# Designing a nanobody against a Sphingomonas DUF6916 protein

The target was a DUF6916 domain-containing protein from Sphingomonas: MLETLTHESFEPLVGTGFAIEVDGHEDVLTLSEVRVGKPIEGFRVPFSLTFNGARTDALFHSQTLSVRHDTLGELAFMISPLTRNADGTFQYQAVFN

The starting nanobody, numbered sequentially along its chain, was: QVQLQESGGGLVQAGGSLRLSCAASGSISDVYDMGWYRQAPGKEREFVAGITFFGTTDYADSVKGRFTISRDNAKNTVYLQMNSLKPEDTAVYYCAVPQWDEGPGIYLRGEDDVYWGQGTQVTVSS

Predicted starting complex, target first:
Amino acid sequence: MLETLTHESFEPLVGTGFAIEVDGHEDVLTLSEVRVGKPIEGFRVPFSLTFNGARTDALFHSQTLSVRHDTLGELAFMISPLTRNADGTFQYQAVFN
Amino acid sequence: QVQLQESGGGLVQAGGSLRLSCAASGSISDVYDMGWYRQAPGKEREFVAGITFFGTTDYADSVKGRFTISRDNAKNTVYLQMNSLKPEDTAVYYCAVPQWDEGPGIYLRGEDDVYWGQGTQVTVSS
């Protein structure tokens, strides 16, 4: 459960890798951006994370993924593909409300 | 298996416009990159324009600013709007779809597997 994590938990981790595995295929999602949304009274400030994968031959579709990070340990959150980067890798987003 | 049908080619005078369509059918998944290539007589097939399933576009330098690729959300169809046509644009235009193999939670790119249409002729008179 990610209830205690905020955008501040991720901001110092920009540039670090989050390891994933789906159906025996691995990738490392490098956190490239933390975008902070509009505050909502009584709720955590919403934010989104943008990641770049390293593979050009694998695209992970929208799903809840288990991710492993050296600092945060094992987490699970919803990740969705956004776009294909110029180098052929893929960009992904996770949204937290 | 994917089947591709190009249309919209023809004869046009220099400075004119044409709109090509590529309709995809068959065993189509939710994940397609689609592209347009062209081949003039005696030349190798060359890239013209591409669009990802996310809508990101790319163009050959020779057509930037003149050609626009787009997708129709409802029809599984990709268009190439060709403006300010020149005689050098004369070629057979092919649409192409790179193969993506669908697995559980993942799409994997098949190496060198591409589905090609049969082509549509574009002729630009001077």

All structures and effects on binding described here are a prediction model's estimates, presumably reasonable but never measured.

## The CDR3 strand and neighboring loops

The first design, F53I/G105T/I106Y/Y107F, was expected to reduce affinity. In its parent, the starting nanobody, CDR3 paired with a target strand through backbone hydrogen bonds from G105 and Y107 to target H61 and L59. Between them, I106 rested against target H25, A58 and F60, while F53 in CDR2 touched target L59. The variant could not be placed reliably, so crowding by the larger residues at 105 and 106 was only a possible cause.

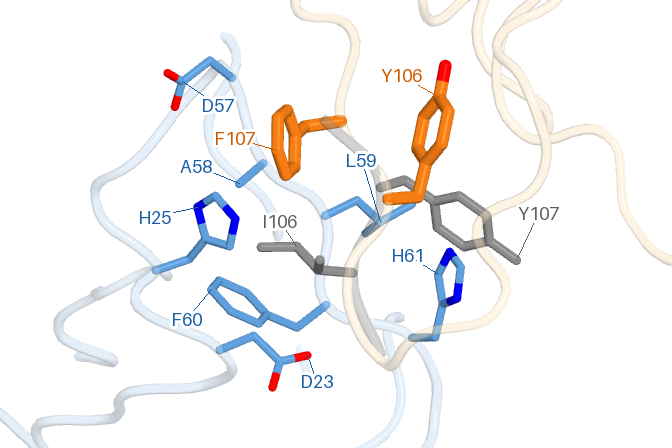
I106Y and Y107F near target H25, L59, F60 and H61, with old side chains gray, new ones orange and target residues blue. Each close-up shows one of several predicted models, with close polar atoms joined by dashes; the text follows the consensus of the predictions, so the two can differ.

D33Y/W100R was also expected to reduce affinity. It removed the charge through which D33 in CDR1 formed a salt bridge with target R84, and the ring that W100 in CDR3 laid against target D57 and F90. Either loss could have mattered, and the new contacts were uncertain.

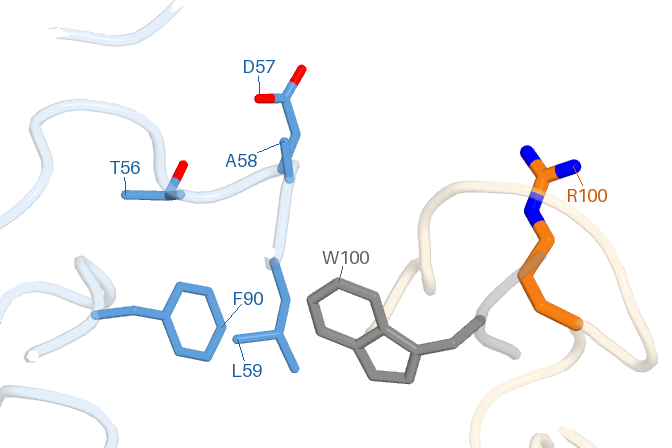
W100R overlaid on the parent's pose, near target D57, L59 and F90.

A large reduction in affinity was predicted for P104S/I106G in CDR3. P104 had touched target D23, and I106 had covered the patch around target F60. No dependable binding mode emerged, but glycine, lacking a side chain, presumably left that patch bare and loosened the loop.

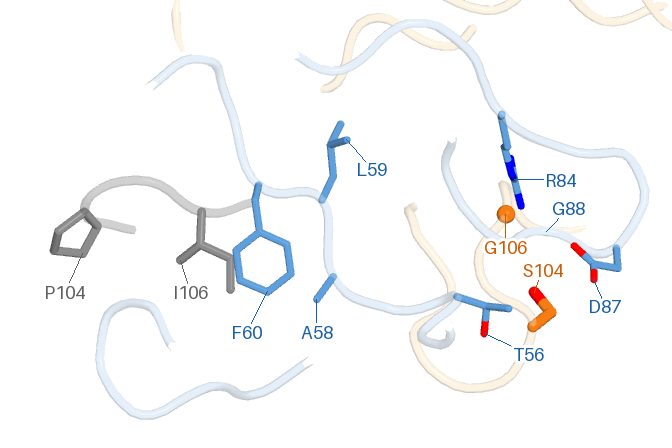
I106G and P104S overlaid on the parent's pose, with target A58, L59, F60 and R84.

With F53L/I106L, expected affinity was essentially unchanged, and the parent was retained. L106 still met target H25 and F60, though not A58. L53 lost steady contact with the target, and binder T56 lost its hydrogen bond to target T83. Position 106 apparently accepted another aliphatic residue, and the ring at 53 seemed dispensable.

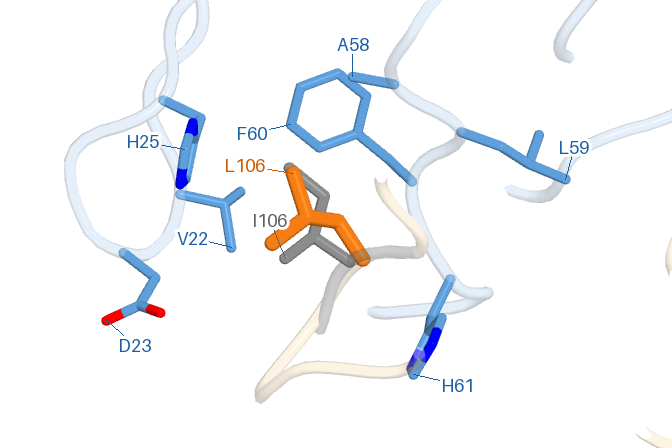
I106L beside target H25, A58 and F60.

F54L/L108D was expected to reduce affinity. F54 in CDR2 had lain against target P81, L82, T83 and F90, and L108 in CDR3 against target H25 and A58. Shrinking the aromatic residue or putting a charge at a packed position could each be costly, although the model gave no trustworthy arrangement to inspect.

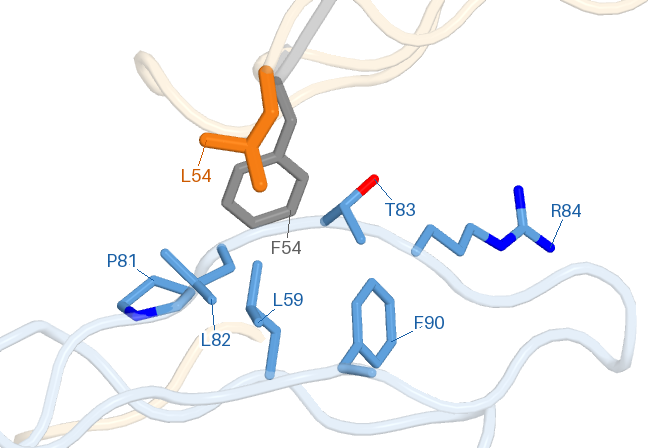
F54L among target P81, L82, T83 and F90.

The single CDR3 replacement P104R left predicted affinity about the same and was not kept. Arginine touched target D23 as proline had, forming no salt bridge despite their opposite charges.

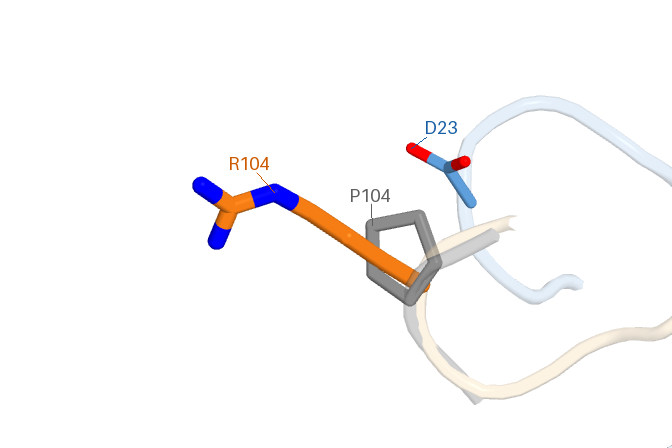
P104R next to target D23.

Reduced affinity was expected from D33V/I106Y/Y107M/L108Q. This design removed the acidic partner of target R84 and altered the consecutive CDR3 side chains that had covered target H25 and A58 through H61. Its placement was uncertain, and no single replacement could be blamed.

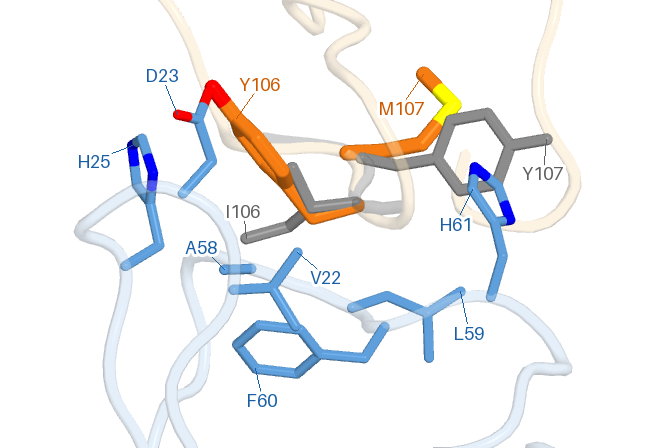
I106Y and Y107M near target H25, L59, F60 and H61.

## The ends of the paired CDR3 segment

P98Q/R109T was expected to enhance affinity, and this design became the parent. Neither proline nor glutamine at 98 made steady contact with the target, while T109 preserved arginine's packing and backbone hydrogen bond with target D57. The contacts therefore did not explain the gain.

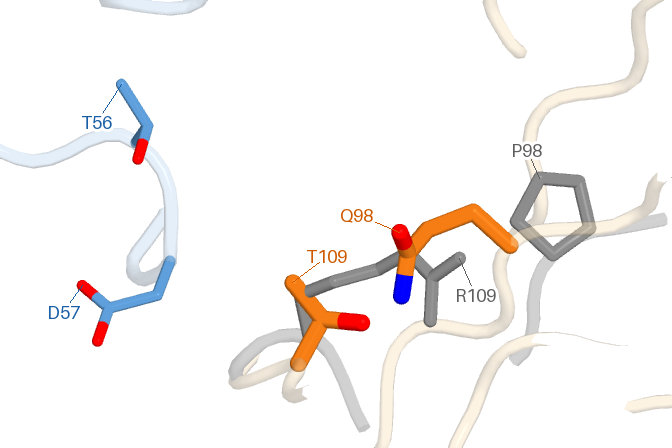
R109T and P98Q, with target T56 and D57.

On this new parent, G105T/I106G was expected to reduce affinity sharply. These positions had supplied backbone bonds to target H61 and Q63 and packing around target F60, and the variant had no reliable pose. Both designs containing G106 thus fared very poorly, suggesting a need for a side chain there, though neither tested it alone.

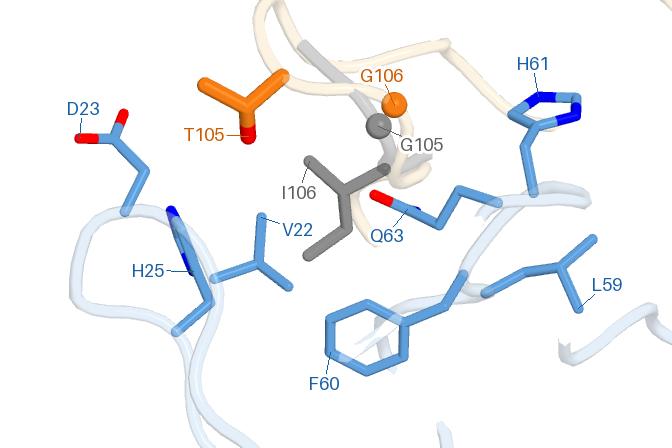
I106G and G105T near target H25, F60, H61 and Q63.

T52D/E102R/G105S/I106V was expected to enhance affinity and was carried forward. S105 kept glycine's backbone bonds while adding packing against target V22 and a hydrogen bond to target D23. V106 still met target H25 and F60, R102 touched target H61 as glutamate had, and D52 in CDR2 only grazed target R84, against which threonine had packed.

Elsewhere, binder G103 gained a backbone bond to target H61, and binder F53 and F54 reached target F90 and R84, respectively. Binder F54, T56 and P104 lost their respective interactions with target L59, T83 and D23. The serine offered a plausible explanation for the gain, but the replacements were not separated.

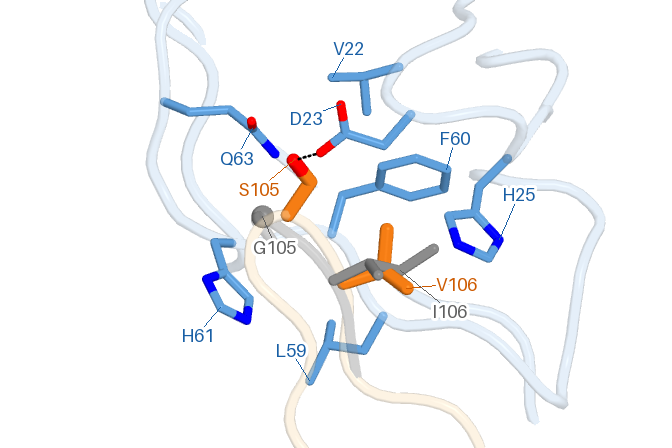
G105S and I106V beside target V22, D23, H25 and F60.

S105K, made alone, was expected to reduce affinity. Lysine retained the backbone bonds and the contact with target V22 but lost the hydrogen bond to target D23. A small, well-placed hydroxyl apparently served that aspartate better than a long, flexible, positively charged side chain.

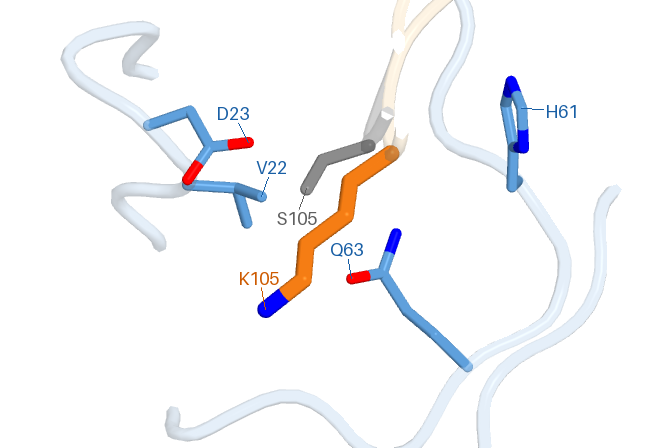
S105K among target V22, D23, H61 and Q63.

## CDR2 and the target strand around T83

Enhanced affinity was predicted for T56N in CDR2, which became the next parent. T56 had by then only brushed target T83, whereas asparagine hydrogen-bonded to T83 and to the backbone of target R84. Its amide probably reached partners that the shorter threonine could not. Nearby, binder F54 regained target L59, while binder F53 lost its packing against target L59 and F90.

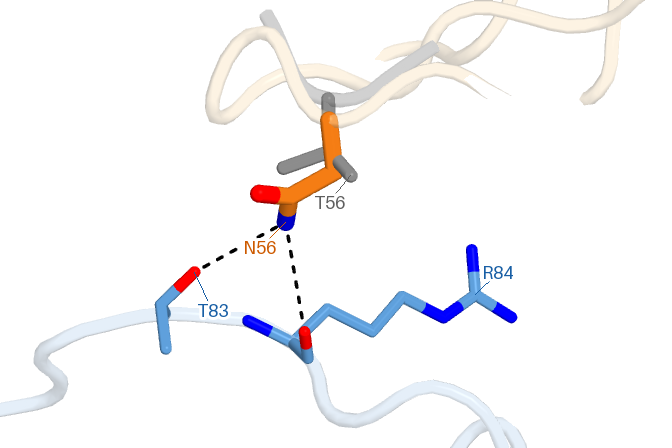
T56N beside target T83 and R84.

D52N/F54W/Y107N/L108S was expected to reduce affinity greatly. N52, like aspartate, scarcely reached target R84. W54 kept target L59 and F90 but lost L82, T83 and R84, suggesting that the larger ring fitted poorly. In CDR3, N107 kept its backbone bond but traded packing against target L59 and H61 for a hydrogen bond to H61, and S108 made only glancing contacts. Binder W100 and R102 also lost some packing. New hydrogen bonds from binder P104 and S105 evidently did not compensate.

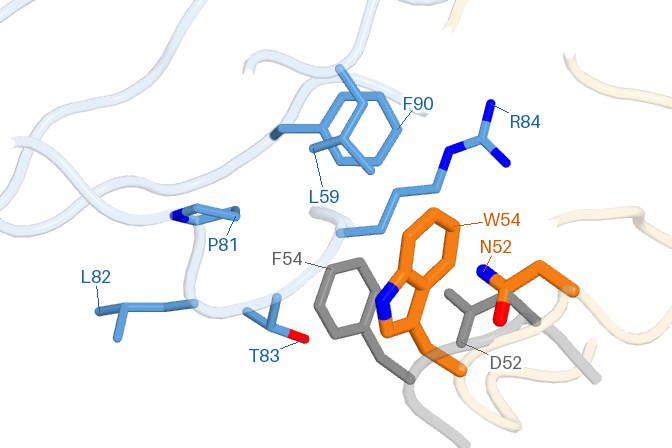
F54W and D52N near target L59, L82, T83, R84 and F90.

## CDR3 around target L59 and H61

D58N/G103Y made no appreciable difference to expected affinity, so the parent stayed. Binder position 58 in CDR2 had no steady target contact before or after. Y103 kept glycine's backbone bond to target H61, an interaction that needs no particular side chain, and binder V106 gained a backbone bond to the same histidine without evident benefit.

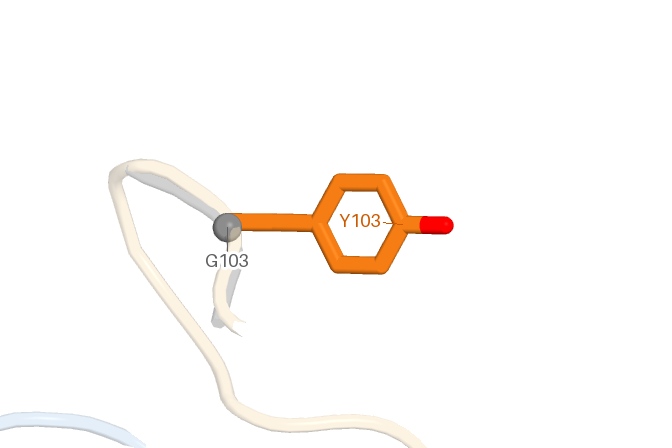
G103Y, with no target residue close enough to be drawn.

G103A/Y107D was expected to reduce affinity. A103 lost the backbone bond to target H61, although binder P104 gained one. D107 remained paired with the backbone of target L59 and hydrogen-bonded to H61, but tyrosine's packing against both was gone, as was that of binder W100 against L59. As with N107, a polar contact seemed a poor substitute for the ring.

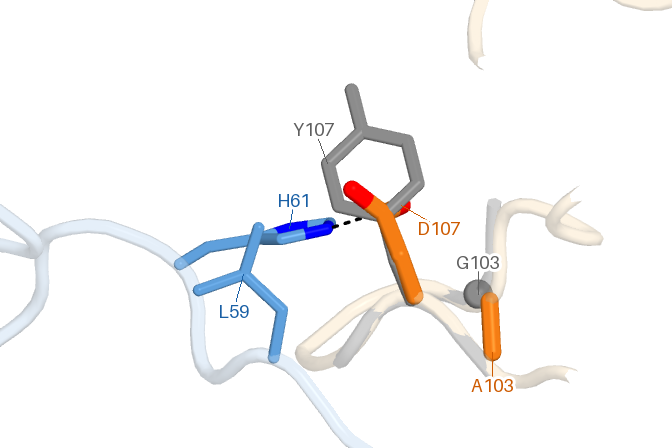
Y107D and G103A beside target L59 and H61.

For N56S/G103R/P104S/Y107A, the expected reduction in affinity was large. S56 lost asparagine's hydrogen bonds to target T83 and R84, and A107 kept only its backbone bond to target L59. R103 and S104 made much the same contacts as their predecessors, and binder F53 regained target L59. The shortened side chains at 56 and 107 were therefore the likelier causes.

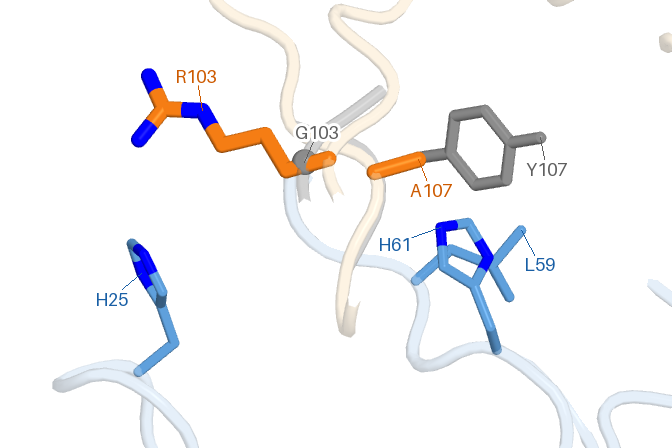
Y107A and G103R near target H25, L59 and H61.

## The interface as a whole

The best design carried T52D/T56N/P98Q/E102R/G105S/I106V/R109T. Its interface was modelled with confidence, and together these replacements were expected to enhance affinity greatly over the starting nanobody.

Its sequence was: QVQLQESGGGLVQAGGSLRLSCAASGSISDVYDMGWYRQAPGKEREFVAGIDFFGNTDYADSVKGRFTISRDNAKNTVYLQMNSLKPEDTAVYYCAVQQWDRGPSVYLTGEDDVYWGQGTQVTVSS

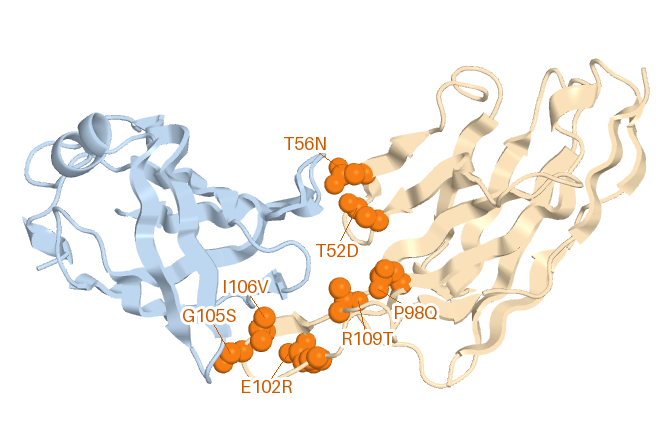
The final complex, with the target pale blue, the binder pale orange and side chains that differ from the start as orange spheres.

The predictions favored a binder whose CDR3 backbone paired with target H61, L59 and D57 through positions 105, 107 and 109. Along that segment, they favored serine at 105 facing target D23, an aliphatic residue at 106 against target H25 and F60, tyrosine at 107 and leucine at 108. On the neighboring surface, binder F54 and W100 supplied aromatic packing around target L59 and F90, binder D33 paired with target R84, and binder N56 hydrogen-bonded to target T83 and R84.

Single replacements supported the choice of S105 and N56, while the other preferences were inferred from combined changes. Predicted affinity fell in designs with lysine or threonine at 105, glycine or tyrosine at 106, small residues at 107, polar residues at 108, or replacements of D33, F54 or W100. Overall, the predictions favored preserving the aromatic and aliphatic packing while adding short polar side chains where a hydrogen-bond partner lay within reach.